Student: What are the two sequences?

Tutor: The target is an actinomycete MmcQ/YjbR family DNA-binding protein: MPTWTDVVAIGASLPEVQESTSYRTPALKVAGTLLARLRAESDGGLVVMCDLDEKAALLAQGAPFYTTPHYDGHGSILVDLESVDVAQLTELLQDAWRIKAPAKLRKRFDQTWREWRGPGRRPHAGPDPHRIGVRRRA

The starting binder is a 67-residue minibinder: MTPADERELARIERRFEWDMRIADMIEALSGGGHAAERIAPEIRRQARRHHRIRLARLLQRVERRAQ

Co-folded model of the target and the binder:
């Protein structure tokens, strides 16, 4: 099960993300802007920034995603770290980064991403693209 | 496939590529240490599972709409 140490490790892989504090609890920030933080209340659930459409979709999935009356209408989702899937946690942090990162940083990342992945079209050990696409049926 | 289905497929593929890149970067930053041994392989394993499920769901929606 993921811990705050795991959240920090994932955050360190994202451009310009640093561990900090917010509201007297551990936090991750991108270029000084809050990305995620631990709650001070009960059990230390994780607050992750997200847009409202994504929040609604996550809440519809149910556990480990939740909200409270205090967070209703806010651009953040609460996550139970003890039960969240680590790949989903990674995706949430990527999405939060994308929402909160300065536009200049996002553009640099997108450019670097395309250049880095250019020769590496082939998945390493992942699914065969020819067997998982809709090509044969479309 | 509709333009919306094509956008969803692109989103699914981009998500998978990002997950794999994050796992690679964790390993690079850790130099093969504790984080690389513990969470990067798990991120890749779960990303592959999610990718298969997301693709299967999209294919099913496309097939259902075609009926």
């Amino acid at each position: 099960m993921p811990t705050w140490t795991d959240v920090v490790a994932i955050g360190a892989s994202l451009p310009e993300v640093q561990e900090s504090t917010s509201y007297r609890t551990p936090a991750l920030k991108v270029a000084g802007t809050l990305l995620a933080r631990l709650r001070a209340e009960s059990d230390g659930g994780l607050v992750v920034m997200c847009d409202l459409d994504e929040k609604a979709a996550l809440l519809a999935q149910g556990a480990p995603f939740y909200t409270t009356p205090h967070y209703d209408g806010h651009g953040s989702i609460l996550v139970d770290l003890e039960s969240v899937d680590v790949a989903q946690l990674t995706e949430l942090l990527q999405d939060a980064w994308r929402i909160k990162a300065p536009a200049k940083l996002r553009k640099r990342f997108d450019q670097t991403w395309r250049e880095w992945r250019g020769p590496g079209r082939r998945p390493h050990a992942g699914p065969d693209p020819h067997r998982i696409g809709v090509r044969r049926r479309a | 496939m509709t333009p919306a289905d094509e956008r969803e497929l692109a989103r699914i593929e981009r998500r998978f590529e990002w997950d794999m890149r994050i796992a690679d970067m964790i390993e690079a930053l850790s130099g093969g240490g504790h984080a690389a041994e513990r969470i990067a392989p798990e991120i890749r394993r779960q990303a592959r599972r999610h990718h298969r499920i997301r693709l299967a769901r999209l294919l099913q929606r496309v097939e259902r709409r075609a009926q």

Student: Where do they meet?

Tutor: Two binder helices lie against a mostly helical target surface, which includes acidic Asp85, Glu91 and Asp95, nonpolar Ile10 and Val86, and aromatic Trp113 and Trp116. Every structure and outcome here is computed, with no affinity measured.

Student: In binder helix 1, Trp18 packs against target Gln94, Arg98 and Trp113, with a backbone hydrogen bond to Gln94. How does W18M change affinity?

Tutor: It is predicted to raise it greatly, making this the running best. Met18 still touches Gln94 and Trp113, and the pose shifts, bringing binder Ile26 and Leu29 against target Ala9 and Ala12. A slimmer, flexible side chain may let the helix settle better.

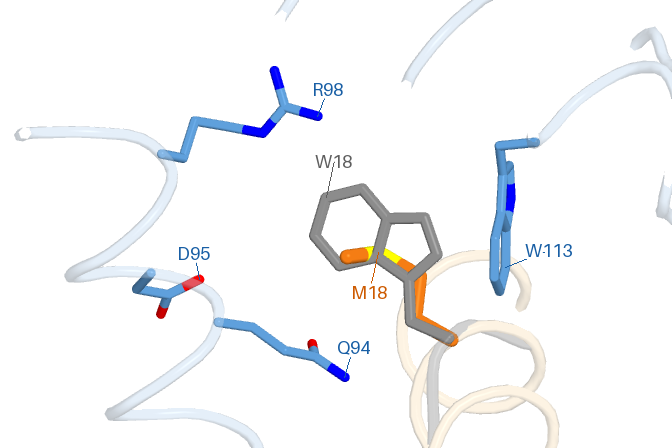
W18M near target Gln94, Asp95, Arg98 and Trp113, with the old side chain gray, the new one orange and target residues blue. These views use one predicted model apiece and draw its polar contacts as dashes; some don't hold up in repeat predictions, and the text doesn't count them.

Student: Arg15, in helix 1, touches target Glu91, hydrogen-bonds to Gln94 and forms a salt bridge with Asp95. Does R15K favour complex formation?

Tutor: Formation is strongly disfavoured in the prediction, and no reliable pose emerges. Lysine keeps the charge, so arginine's reach and branched hydrogen-bonding tip probably matter.

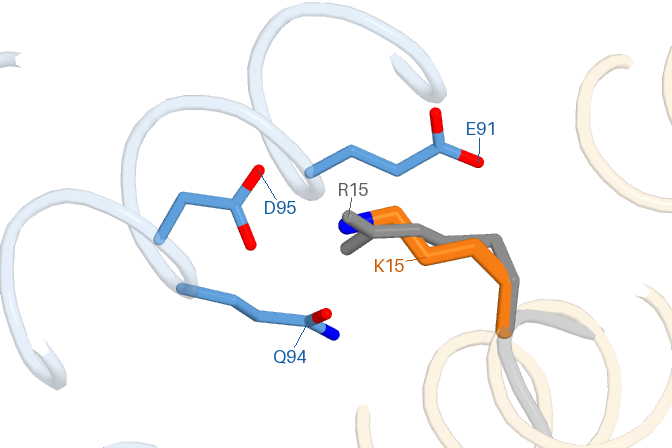
R15K overlaid on the earlier pose, with target Glu91, Gln94 and Asp95.

Student: Gln46, in helix 2, rests on target Asp85 and hydrogen-bonds to the backbone of Val86 and Ala87. Is binding diminished with Q46N?

Tutor: Yes, predicted binding falls sharply, and the binder's placement is uncertain. One carbon shorter, the amide may not reach that backbone.

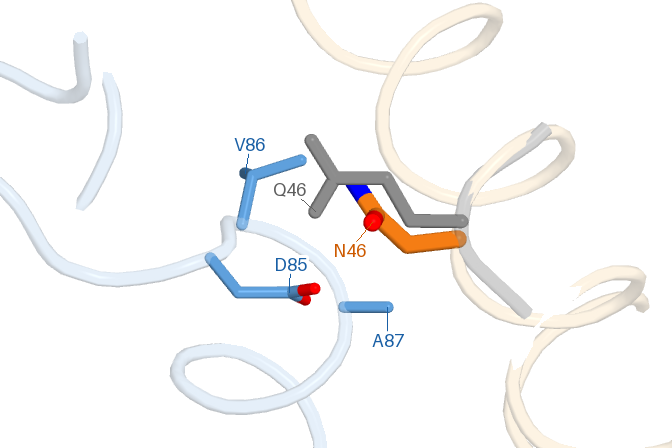
Q46N overlaid on the earlier pose, with target Asp85, Val86 and Ala87.

Student: In helix 1, Arg21 lies against target Trp113 and Trp116, while Leu9 and Glu13 make no lasting contact. What does L9F/E13P/R21A do to affinity?

Tutor: It is expected to lower it greatly. The binder sits differently, with none of the three engaged. Lost tryptophan packing or a proline-distorted helix could be responsible.

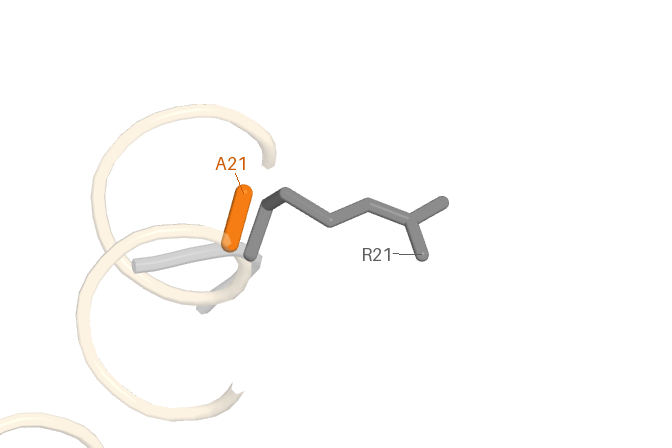
R21A, with the old binder overlaid on the new pose.

Student: Glu17, in helix 1, touches target Trp113 and pairs with Arg117. Is complex formation favoured by E17Y?

Tutor: It is essentially unaffected in the model, so the running best stands. Tyr17 meets target Phe109, Trp113 and Trp116, but the pose shifts and binder Met18 and Arg21 lose Trp113. Gains and losses may cancel.

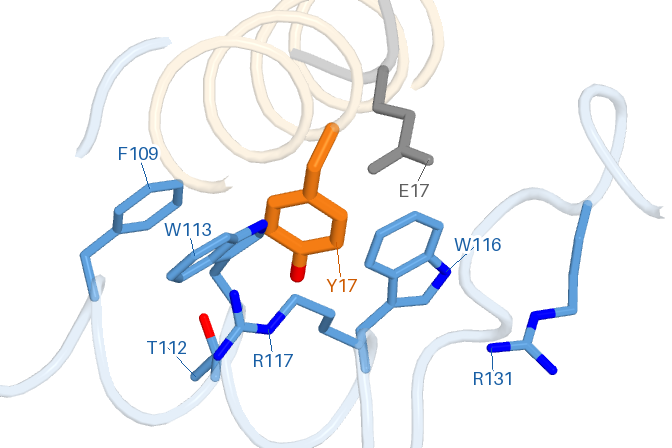
E17Y near target Phe109, Trp113, Trp116 and Arg117.

Student: Back to Gln46 and its hydrogen bonds to the target backbone: does Q46A diminish binding?

Tutor: Yes, severely, by prediction. Ala46 touches only target Ala87, and binder Arg15, Glu17 and Arg21 each lose a contact. As with asparagine, a shorter side chain seems unable to anchor this pose.

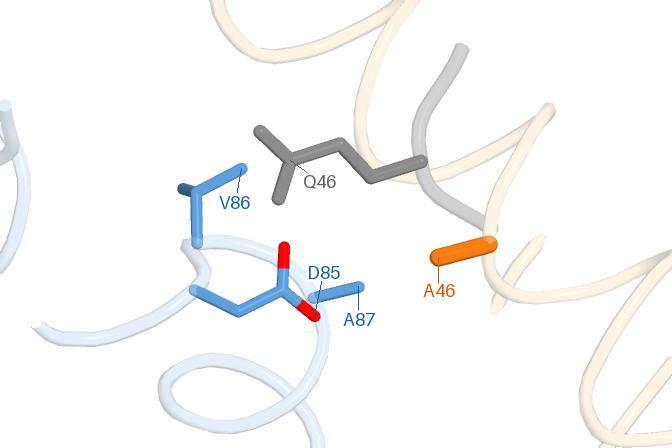
Q46A near target Asp85, Val86 and Ala87.

Student: M18L/R21S/Q46R replaces that anchor, along with Met18 on target Gln94 and Trp113, and Arg21 on both tryptophans. How does affinity change?

Tutor: Predicted affinity is about the same, and the variant is not kept. The binder adopts another pose, where none of the three makes steady contact. The contacts don't explain the tie, which says little about the original pose.

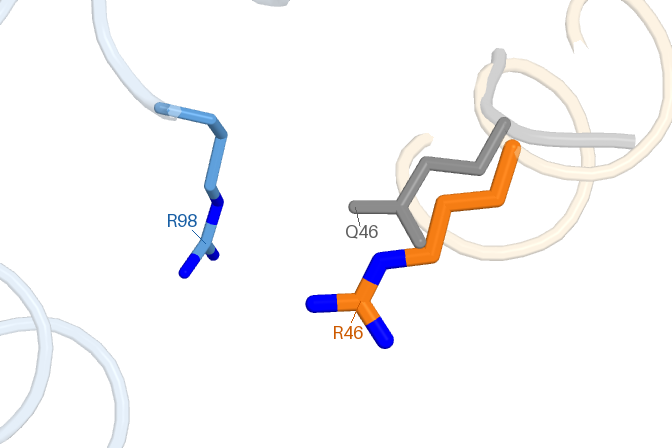
Q46R near target Arg98, with the old binder overlaid on the new pose.

Student: In helix 2, Ile43 packs against target Val86, Arg54 pairs with Glu91, and Leu59 has no regular partner. Does I43L/R54D/L59A favour the complex?

Tutor: The complex is predicted to be heavily disfavoured, with no dependable pose. Aspartate could repel Glu91, though the mutations' effects can't be separated here.

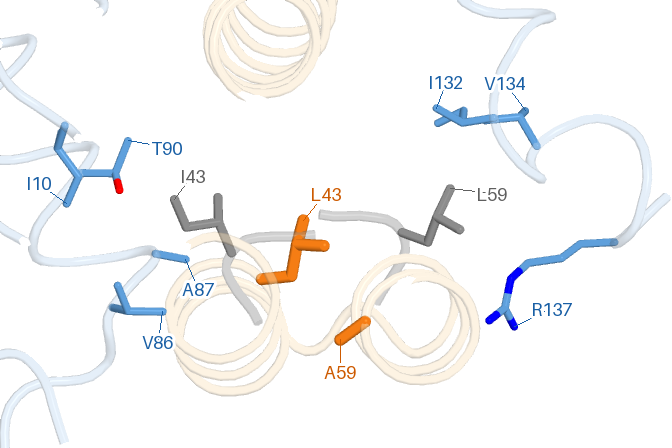
I43L and L59A overlaid on the earlier pose, with target residues including Ile10 and Val86.

Student: Is binding diminished by R54K alone, at that salt bridge with target Glu91?

Tutor: Yes, modelled binding is far weaker, and no convincing pose appears. Positive charge alone seems insufficient; arginine's length and paired hydrogen bonds may be needed.

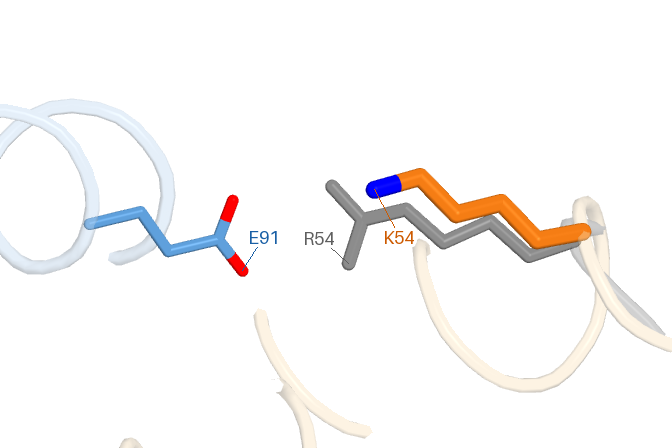
R54K overlaid on the earlier pose, with target Glu91.

Student: How does R15H change affinity, where arginine contacts target Glu91, Gln94 and Asp95?

Tutor: It is predicted to lower it greatly, leaving the pose unresolved. Histidine is shorter and mostly neutral, so, like lysine, it probably cannot span those partners.

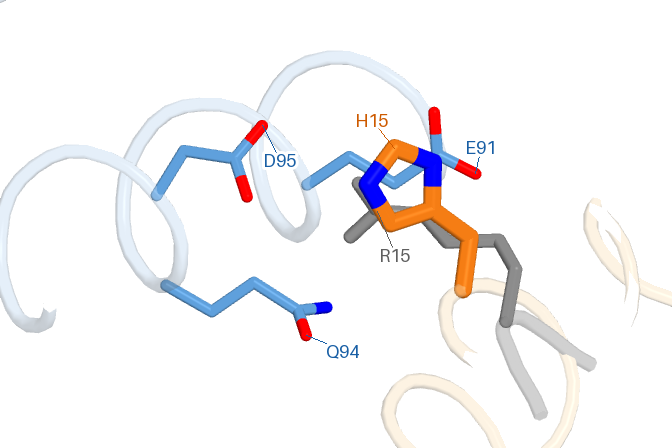
R15H near target Glu91, Gln94 and Asp95.

Student: Is complex formation favoured by E17D, which shortens the acid contacting target Trp113 and Arg117?

Tutor: The prediction shows little difference. Asp17 keeps Trp113 but loses the salt bridge, suggesting that the bridge contributes little.

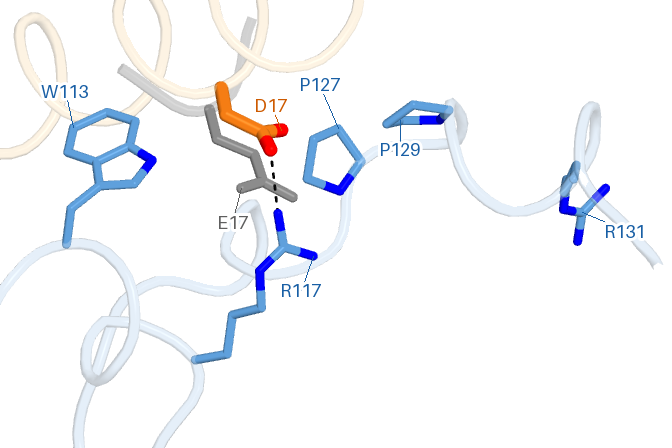
E17D near target Trp113 and Arg117.

Student: Does removing that acid altogether, with E17A, diminish binding?

Tutor: No, predicted binding is roughly undiminished. Ala17 still touches target Trp113, although binder Leu29 loses target Ala12. The position appears tolerant, and Glu17 stays.

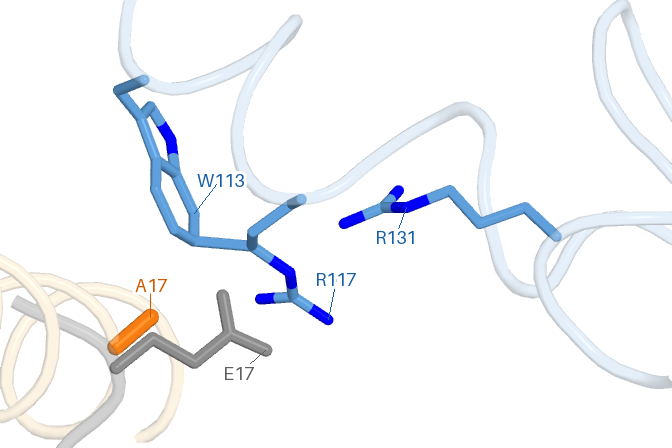
E17A near target Trp113, Arg117 and Arg131.

Student: His50, in helix 2, hydrogen-bonds to target Asp85 and touches Gln88. How does R15V/M18L/H50L, which also replaces Arg15's polar contacts and Met18's packing, change affinity?

Tutor: It lowers expected affinity. The binder docks differently, with all three disengaged. Losing polar partners for the target's acids is a plausible cause.

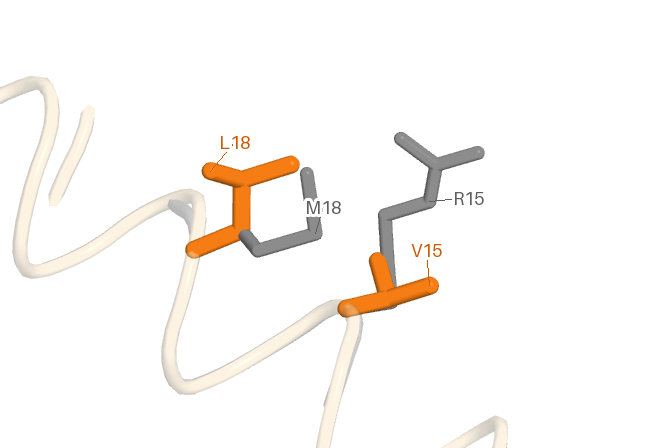
R15V and M18L, with the old binder overlaid on the new pose.

Student: Arg14, in helix 1, touches target Trp113 near the like-charged Arg98. Met18 also touches Trp113, and Ile43 meets Val86. Does R14F/M18L/I43D favour the complex?

Tutor: It is strongly disfavoured in the model, with no trustworthy placement. A charge against nonpolar Val86 could be costly, but that mutation is not isolated.

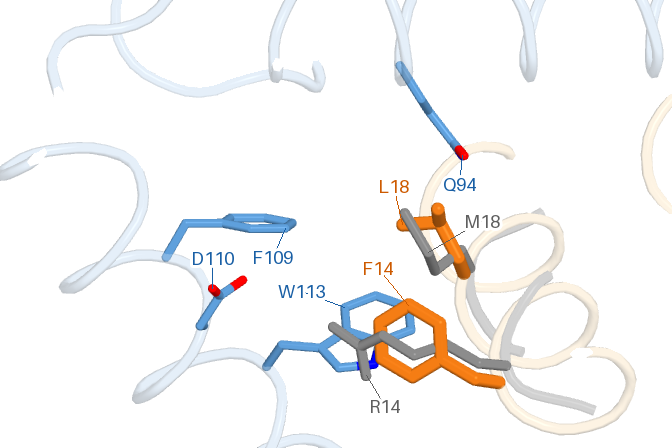
R14F and M18L overlaid on the earlier pose, with target Gln94, Phe109, Asp110 and Trp113.

Student: Is binding diminished by R21F, where arginine lies on target Trp113 and Trp116?

Tutor: No, predicted binding is enhanced, and this becomes the running best. Phe21 keeps both tryptophans and adds target Phe109 and Thr112, while binder Asp24 gains Trp116. A nonpolar ring probably suits this aromatic patch, outweighing losses such as binder Arg15's hydrogen bond to Gln94.

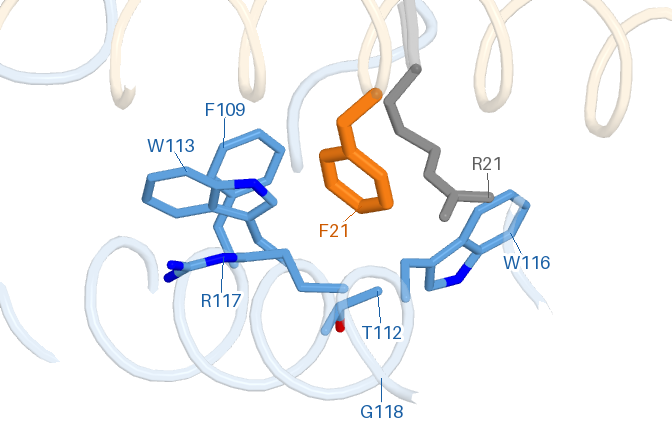
R21F near target Phe109, Thr112, Trp113 and Trp116.

Student: Leu29, in helix 1, touches target Ser13. In helix 2, Ile39 meets Asp6, Ile10 and Val86, and Gln46 meets Asp85. What does L29V/I39L/Q46T do to affinity?

Tutor: Computed affinity drops steeply. In a different pose, Leu39 meets target Trp113 and the other two have no steady partner. That fits the earlier cost of shortening Gln46, though any of the three may contribute.

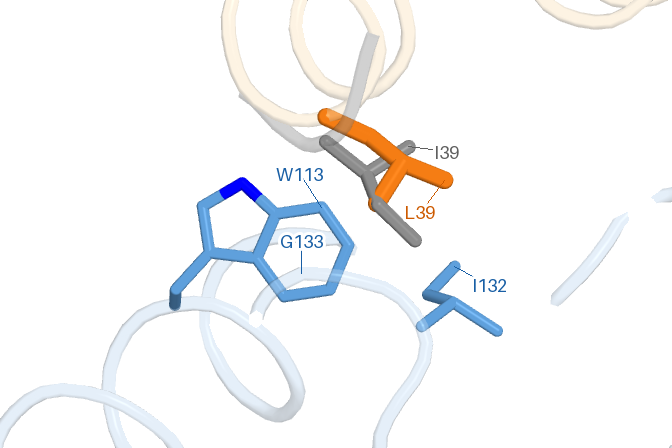
I39L near target Trp113, Ile132 and Gly133, with the old binder overlaid on the new pose.

Student: Arg65, at the end of helix 2, has no persistent target contact. Does R65S favour complex formation?

Tutor: Predicted formation is much the same, probably because Ser65 is also off the interface. Arg65 stays.

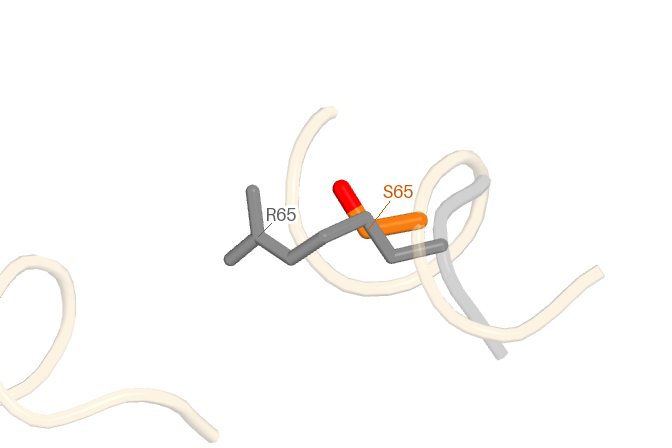
R65S, with the old binder overlaid on the new pose.

Student: In helix 1, Asp19 sits against the like-charged target Glu91, and Met25 grazes Ser13. His50 contacts Asp85 and Gln88. Is binding diminished with D19N/M25R/H50N?

Tutor: No, it is predicted to improve, giving a new running best. Asn19 hydrogen-bonds to target Glu91 and touches Ala87 and Thr90. Arg25 bonds to Ser13's backbone and reaches Phe109, while Asn50 keeps the bond to Asp85. As the pose shifts, binder Arg11 and Arg15 gain salt bridges to target Glu54 and Glu91, respectively. Relieved repulsion may help, but no single mutation can take the credit.

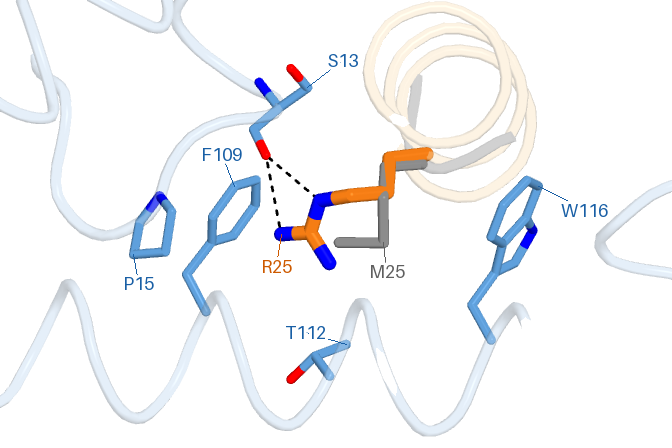
M25R near target Ser13, Pro15, Phe109, Thr112 and Trp116.

Student: Thr2, in the binder's opening loop, makes no lasting target contact. How does T2S change affinity?

Tutor: It leaves predicted affinity about unchanged, presumably because Ser2 also lacks a partner. Thr2 stays.

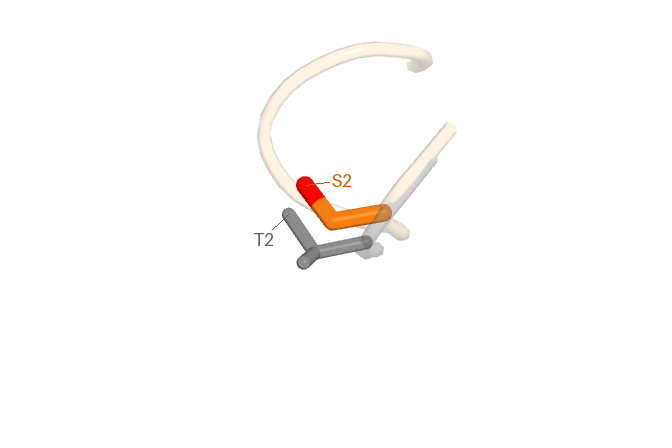
Close-up of T2S in the binder.

Student: Which design is best overall?

Tutor: The one carrying W18M/D19N/R21F/M25R/H50N, with a confidently modelled interface and far better predicted binding than the start: MTPADERELARIERRFEMNMFIADRIEALSGGGHAAERIAPEIRRQARRNHRIRLARLLQRVERRAQ

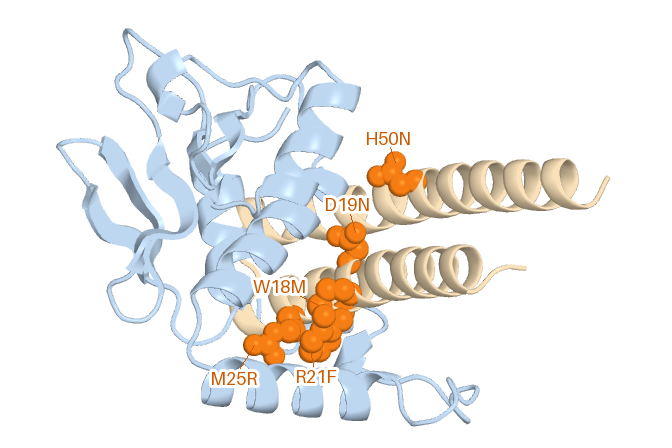
The final complex, with the target pale blue, the binder pale orange and side chains that differ from the start as orange spheres.

Student: So what does this target want from a binder?

Tutor: The predictions favour arginine at binder positions 15 and 54, facing target Glu91 and Asp95, and glutamine at 46 to reach the backbone of Val86 and Ala87. Against the target's aromatic patch, they favour flexible methionine at 18 and phenylalanine at 21. Asn19, Arg25 and Asn50 are supported as a group. Binder Ile26 and Ile43 cover target Ile10 and Val86, though neither is tested alone, while positions 2, 17 and 65 appear tolerant.

Avoid lysine at 15 or 54, histidine at 15 and shorter side chains at 46. More tentatively, avoid acids beside target Glu91 or Val86, and proline within helix 1.